# A minibinder against NusG

The target was the bacterial transcription termination/antitermination protein NusG, from a member of the candidate phyla. All structures were modeled, and every effect on binding is a prediction drawn from them, not a measurement.

Target sequence: MDWFMLQVYTGYEKRAKKLIEEELKIKELQDKVDQIFIPVENVVRIRKSKKVVLEKNLFPGYVFIRMEDSKELLQFLTQVCAQTTFISGRKKPVKLKEDDAKKIDELLNSKDKVREVLEVPFRIGDNVKIISGPFRDFNGVVEEIDKDKEKMKVTVTIFGRSTPVELSFTQAELIGK

Starting binder: SDDEEMMRRLFRGLEETVAAGELTREWFEAFKPLFLEVAAEDPKIREEFTPRFRRLERDFENQ

A model of the two together, with the target as the first chain:
């Protein structure tokens, strides 16, 4: 079994996987394909002041296939790809070089070791509005971010004084300038 | 005055937060020096809010 790469339009990776699975089943070739793999990681993002877990595609526009290196299977899949509007590039599976195949194997073997990565929604210097807590409705500027504690320090002007206020990422929202 | 109204709003928010058991040390220590500086400069703020501040401080410590 060797790794192959198929280029698709970005966002169509799951649709391409489903189509290939259906076509292989119709022709009774599914036993010749071991994996159809779309590498992803879980990313935690703050949306509307809530934590949302999203899948981030590590290789947008690509689907990886572990299958027999047989002329008949490749010709079949090439024909399926040629008839499919959301598959792009060469419109056929391309065999990965050994080094690239090893990287994909490592990603497949590590998929059960899910690691959530927090995307911090703020940068130092951003203007924010406080939306919860006793300082609600005050505006401020982000001065410090502690990603590990998921906290930030926001400087707010109150009575003409610069006052640092500690906030979580869910207690403020960006002001559009 | 606008300063008195803003101080009333801050105290209401802090008191509600203490009553919920959610006031952090960091938030109290951000507010305390701000209040003391304003109260030192404005006798109306000092007279109106000093009893309220002492009550807030007590409630925070008993949170």
């Amino acid at each position: 079994m060797d790794w192959f790469m198929l280029q698709v339009y970005t966002g169509y990776e799951k649709r391409a996987k489903k189509l290939i699975e259906e076509e292989l089943k119709i022709k009774e070739l599914q036993d010749k394909v071991d994996q159809i793999f779309i590498p992803v990681e879980n990313v935690v993002r703050i949306r509307k002041s809530k934590k949302v877990v999203l899948e981030k595609n590590l290789f947008p526009g690509y689907v990886f296939i572990r299958m027999e290196d047989s002329k008949e299977l490749l010709q079949f899949l090439t024909q399926v790809c040629a008839q499919t509007t959301f598959i792009s590039g060469r419109k056929k599976p391309v065999k990965l070089k050994e080094d690239d195949a090893k990287k994909i194997d490592e990603l497949l073997n590590s998929k059960d070791k899910v690691r959530e990565v927090l995307e911090v929604p703020f940068r130092i210097g951003d203007n924010v509005k406080i939306i919860s807590g006793p300082f609600r409705d005050f505006n401020g500027v982000v001065e410090e971010i502690d990603k590990d504690k998921e906290k930030m320090k926001v400087t707010v002007t109150i009575f003409g004084r610069s006052t640092p206020v500690e906030l979580s990422f869910t207690q403020a929202e960006l002001i559009g300038k | 005055s606008d300063d008195e109204e803003m101080m009333r709003r801050l105290f209401r928010g802090l008191e509600e937060t203490v009553a919920a058991g959610e006031l952090t040390r960091e938030w109290f220590e951000a507010f305390k020096p701000l209040f003391l500086e304003v109260a030192a400069e404005d006798p109306k703020i000092r007279e109106e809010f000093t009893p309220r501040f002492r009550r807030l401080e007590r409630d925070f410590e008993n949170q």

The 63-residue starting design laid two helices across strands and loops of the target. On helix 1, D3, M6, M7 and L10 gathered around target F159, with M6 also reaching target F138 and L10 reaching F135 and F138. Farther along, L14 and T17 rested against target P134. On helix 2, W27 covered target G133, P134, F135 and Q171 and hydrogen-bonded to the backbone of target E166. Binder L34 and V38 joined the cluster at F159, while E37 and E41 formed salt bridges with target R161. Binder E26 lay close to the like charge of E166.

1. What A30H did to predicted binding was weaken it greatly. In the starting design, which served as the reference, A30 only grazed target F135, T163 and P164. With histidine there, the binder could not be placed reliably. The space beneath this part of helix 2 probably accommodated a methyl group but not a ring.

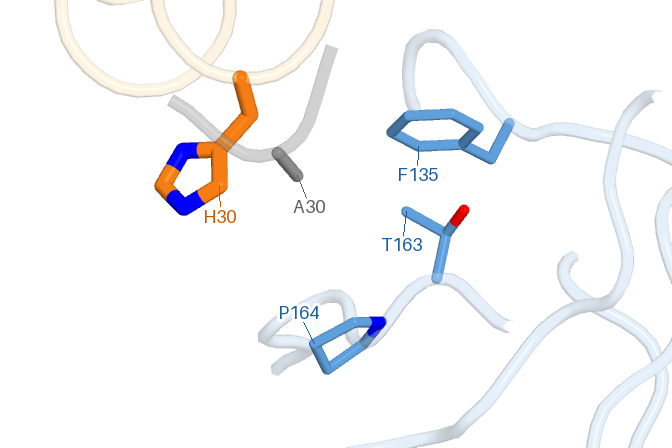
Binder edit A30H is shown with the old side chain in gray, the new one in orange, and target F135, T163 and P164 in blue. Throughout, dashed lines are the polar contacts of just the one model drawn; the text goes by what most predictions agree on, which may be fewer bonds.

2. For the modeled complex, G13L with A30W was a strongly affinity-reducing change. Binder G13 had lain at the edge of target P134, and A30 near F135. With both enlarged, no dependable binding mode emerged. Crowding by tryptophan would agree with the histidine result, although the effects of the two edits could not be separated.

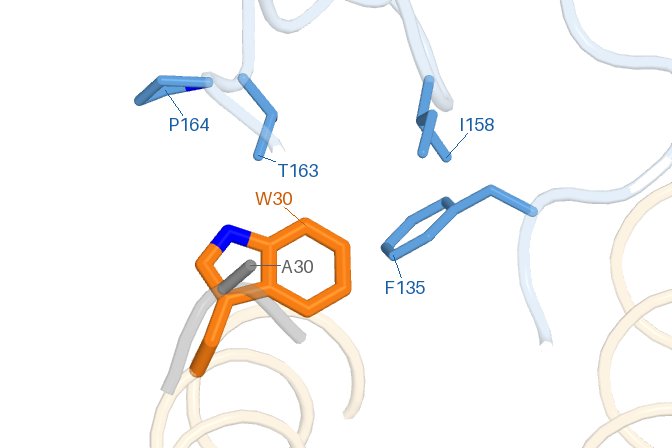
Binder edit A30W is shown beside target F135, I158, T163 and P164.

3. Incorporating E37P was predicted to reduce affinity. Proline still touched target R161 but could not replace the glutamate's salt bridge, and binder L34 lost contact with target F159. The missing polar interaction probably contributed, and proline, which lacks a backbone amide hydrogen, may also have disturbed helix 2.

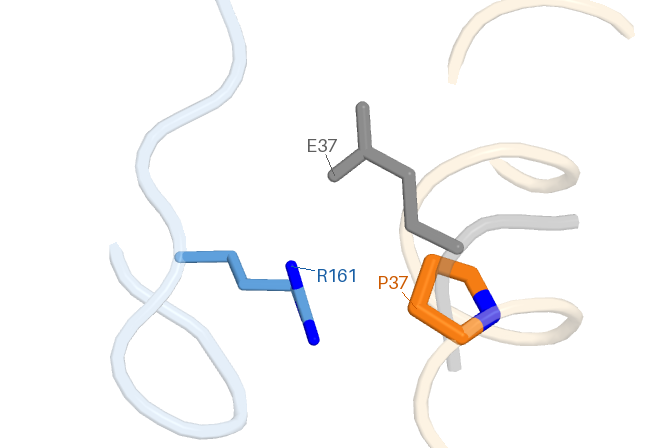
Binder edit E37P is shown with target R161.

4. The computed effect of G13W was to weaken binding severely. Glycine had made only glancing contact with target P134, and the tryptophan variant had no well-defined position on the target. Because the edit came alone, it suggested that a large, rigid ring fitted poorly where helix 1 passed this loop.

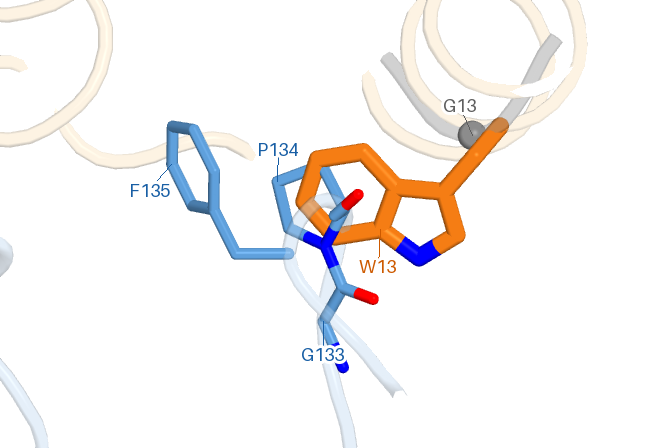
The G13W variant is laid onto the earlier design's pose, beside target G133, P134 and F135.

5. The variant combining M7Q and E41D was predicted to be sharply affinity-reducing. Binder M7 had leaned on target F159, and E41 had paired with target R161, but the edited complex was too uncertain for contacts to be read. Glutamine brought polarity to a nonpolar cluster, and aspartate kept the charge on a shorter arm. Either could have been responsible.

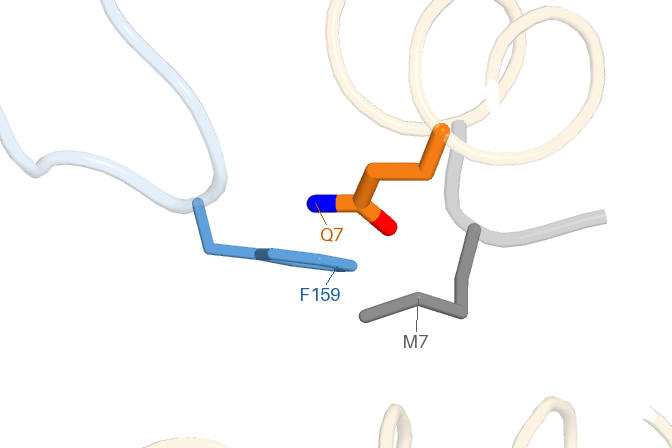
Binder edit M7Q is shown with target F159.

6. Incorporating M6L was expected to boost affinity, and this variant became the reference. Leucine lay against target F138 and F159, as methionine had, so the contacts alone did not explain the gain. Its branched, less flexible side chain may have fitted the aromatic rings more closely or given up less freedom on binding.

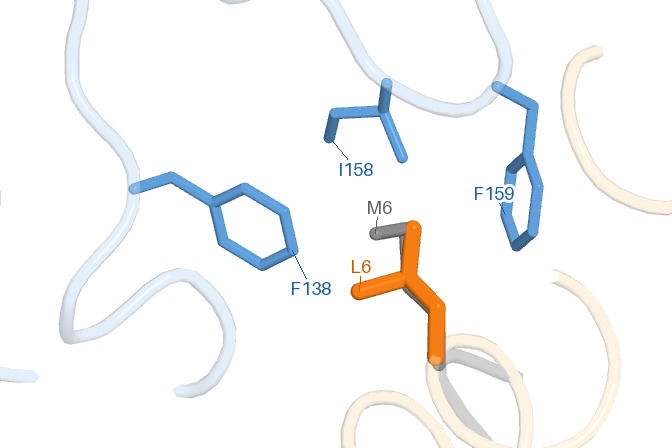
Binder edit M6L is shown among target F138, I158 and F159.

7. What E41Y did to the modeled binding of the new reference was weaken it greatly. The salt bridge to target R161 disappeared, and tyrosine found no consistent partner on the target. An aromatic ring can stack against arginine, but this position appeared to depend on a carboxylate that could reach it.

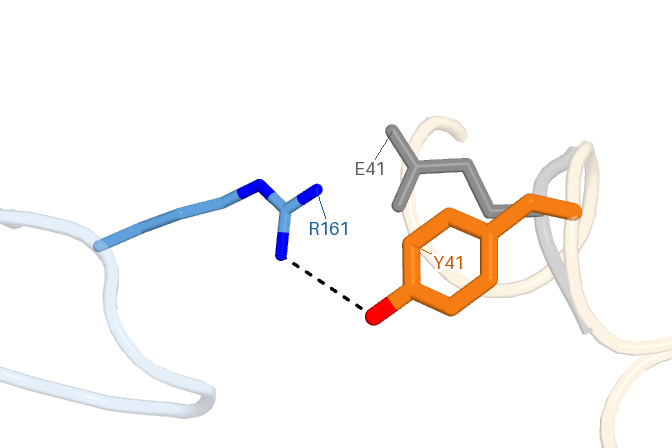
Binder edit E41Y is shown with target R161.

8. In the computed complex, M7I with V38T was a strongly affinity-reducing change. Both positions stayed in contact with target F159. Binder T38 and the backbone of E37 gained hydrogen bonds to target R161, and binder L10 reached target I158. These contacts did not account for the loss. Both new residues were β-branched, a shape that may have suited the helices or the surface of F159 poorly, and threonine also made the cluster more polar.

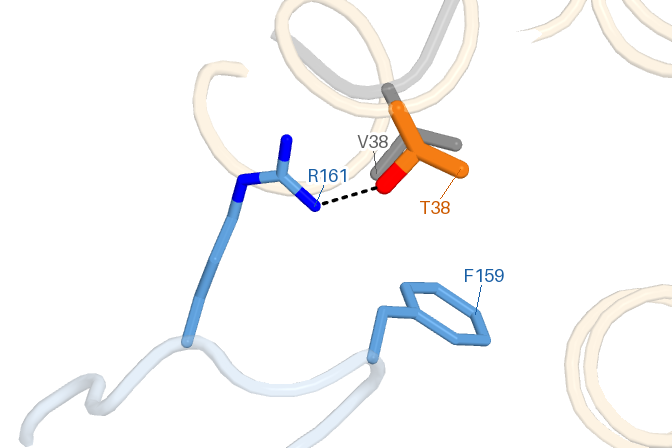
Binder edit V38T is shown beside target F159 and R161.

9. Introducing L6A and R9W together lowered predicted affinity. Alanine kept contact with target F159 but no longer reached F138. Binder R9 had only skimmed target R136, D137 and F138, whereas tryptophan lay against F138 and hydrogen-bonded to the backbone of R136. Those additions plausibly failed to repay the loss of leucine, though neither edit was tested alone.

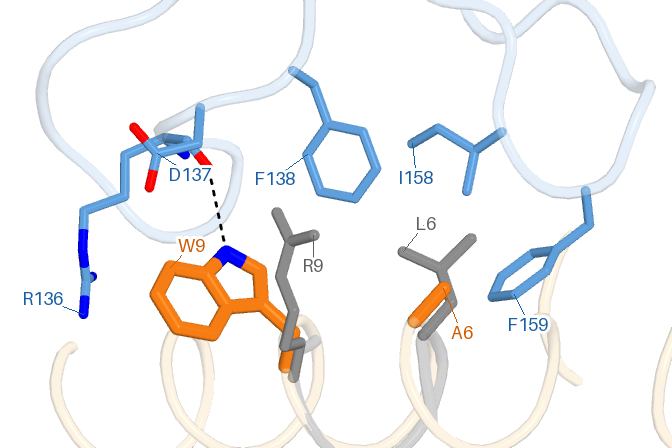
Binder edits R9W and L6A are shown with target R136, D137, F138, I158 and F159.

10. The joint effect of G13Y and E26I was to weaken predicted binding severely. Isoleucine removed the negative charge facing target E166, while tyrosine replaced the glycine near target P134, and the model gave no trustworthy arrangement of the chains. The result resembled that of G13W, but the isoleucine may have contributed too.

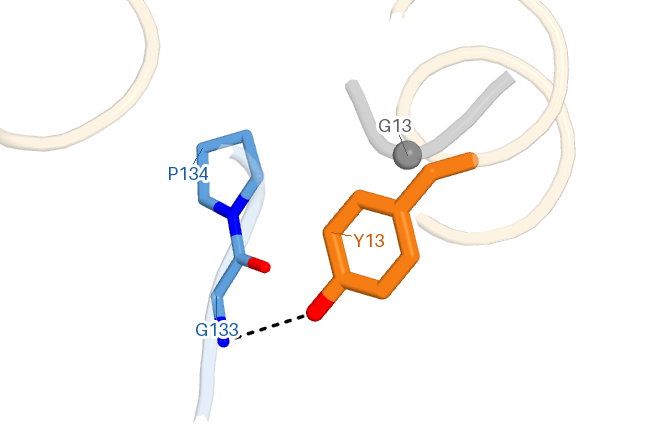
Binder edit G13Y is shown beside target G133 and P134.

11. The variant carrying L6P and E26W was computed to be heavily affinity-reducing. In the reference, L6 met target F138 and F159, and E26 adjoined target E166. The edited binder found no convincing seat. Proline probably both disrupted helix 1 and withdrew useful nonpolar surface, while the part played by tryptophan remained unknown.

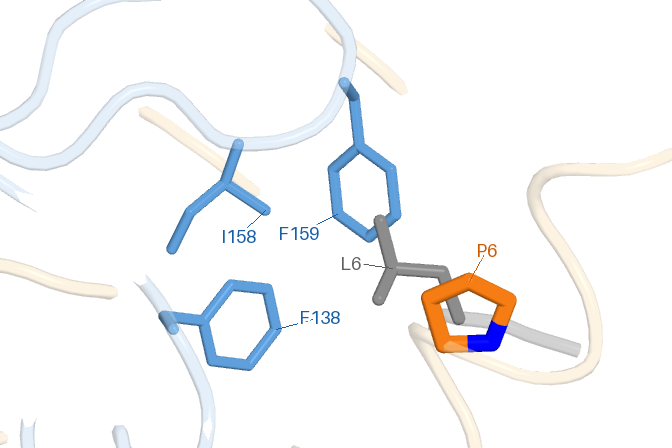
Binder edit L6P is shown among target F138, I158 and F159.

12. Incorporating L34K and E37N was predicted to reduce affinity greatly. Binder L34 had nestled against target I158, F159 and R161, and E37 had formed a salt bridge with that arginine. The variant's placement was unresolved. A likely difficulty was that the edits put a positive charge into a nonpolar site beside R161 while removing a neighboring negative one.

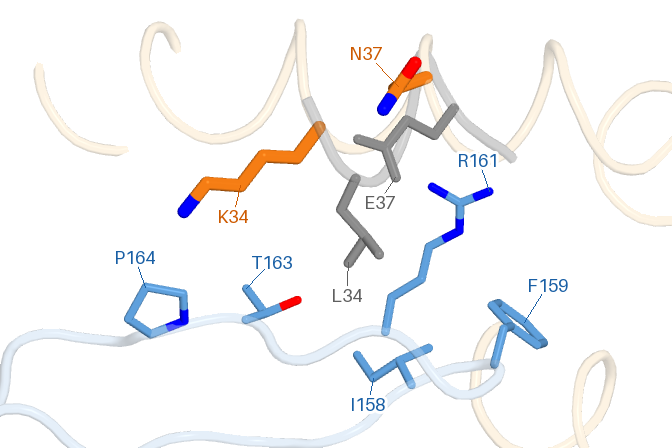
Binder edits L34K and E37N are shown with target I158, F159, R161, T163 and P164.

13. What E26R did to computed binding was weaken it sharply. Arginine turned the like-charge approach to target E166 into a salt bridge, but the contacts of binder W27 also changed. It lost its hydrogen bond to the E166 backbone and its contact with target Q171, and met target V165 and L167 instead. Disturbing the tryptophan may have cost more than the new charge pair returned.

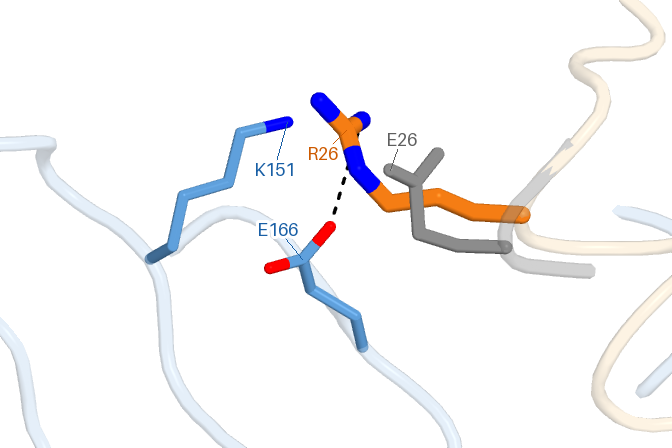
Binder edit E26R is shown with target K151 and E166.

14. For the modeled complex, E37Q with V38M was roughly affinity-neutral, and it was not carried forward. Glutamine stayed against target R161, with a hydrogen bond in place of the salt bridge, and methionine kept valine's contact with target F159. Binder L34 exchanged its contact with F159 for one with target T163. Each edit seemingly preserved enough of the original chemistry, although opposing effects could have canceled.

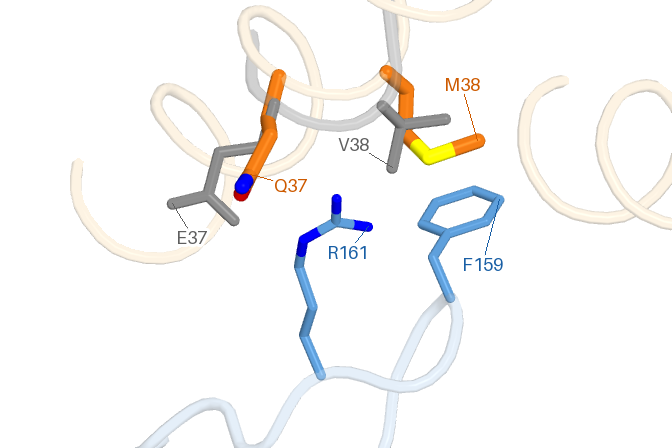
Binder edits E37Q and V38M are shown beside target F159 and R161.

15. Introducing E37L was expected to reduce affinity. Leucine remained alongside target R161, but the salt bridge was gone. Since leucine suits a helix well, this pointed more clearly than the proline variant to the value of a polar partner for the arginine, a role that glutamine could still fill.

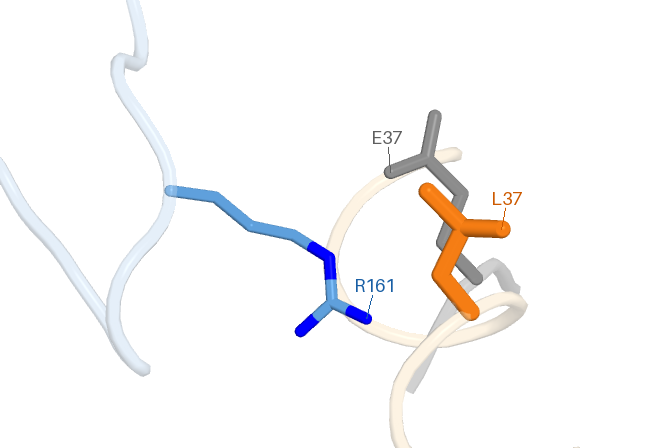
Binder edit E37L is shown with target R161.

16. What G13N and L14M together did to predicted binding was strengthen it, and both were kept. Where glycine had scarcely met the target, asparagine lay against P134 and R136, hydrogen-bonding to R136 and to the backbone of P134. Methionine preserved leucine's contact with P134. Elsewhere, binder E16 gained a salt bridge with R136, L23 reached P134, and A30 settled against target F135. A compact amide probably suited this loop better than the bulky, less polar side chains tried earlier, but its contribution was not separated from that of M14.

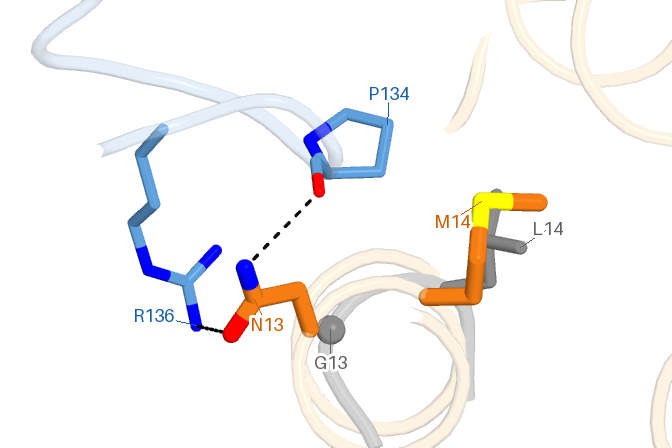
Binder edits G13N and L14M are shown beside target P134 and R136.

The best design overall carried M6L, G13N and L14M. It was predicted to bind far better than the starting design, and its interface was modeled with confidence.

Final binder: SDDEELMRRLFRNMEETVAAGELTREWFEAFKPLFLEVAAEDPKIREEFTPRFRRLERDFENQ

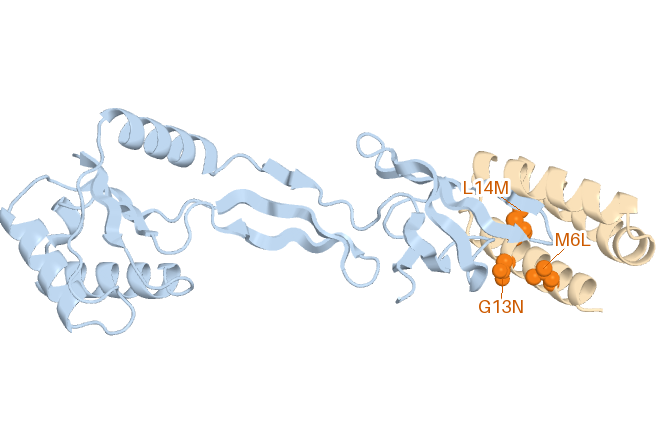
The whole final complex is shown with the target in pale blue, the binder in pale orange, and the side chains that differ from the start as orange spheres.

The predictions favored a binder that surrounded target F135, F138, I158 and F159 with nonpolar side chains, supplied here by L6, M7, L10, L34 and V38. Leucine did better than methionine at position 6. Beside target R161, they favored glutamate at binder position 41 and a polar partner at 37, either glutamate or, in company with M38, glutamine. At the target loop bearing P134 and R136, they favored the hydrogen-bonding N13 together with M14, supported by E16. Binder W27 was never edited, but appeared best left with its hydrogen bond to the target backbone intact.

The predictions disfavored bulky rings at binder positions 13 and 30, proline within the contacting helices, and paired edits that brought polarity or charge into the cluster around F159. They also disfavored arginine at position 26, where a complementary charge came with a rearrangement of the neighboring tryptophan's contacts.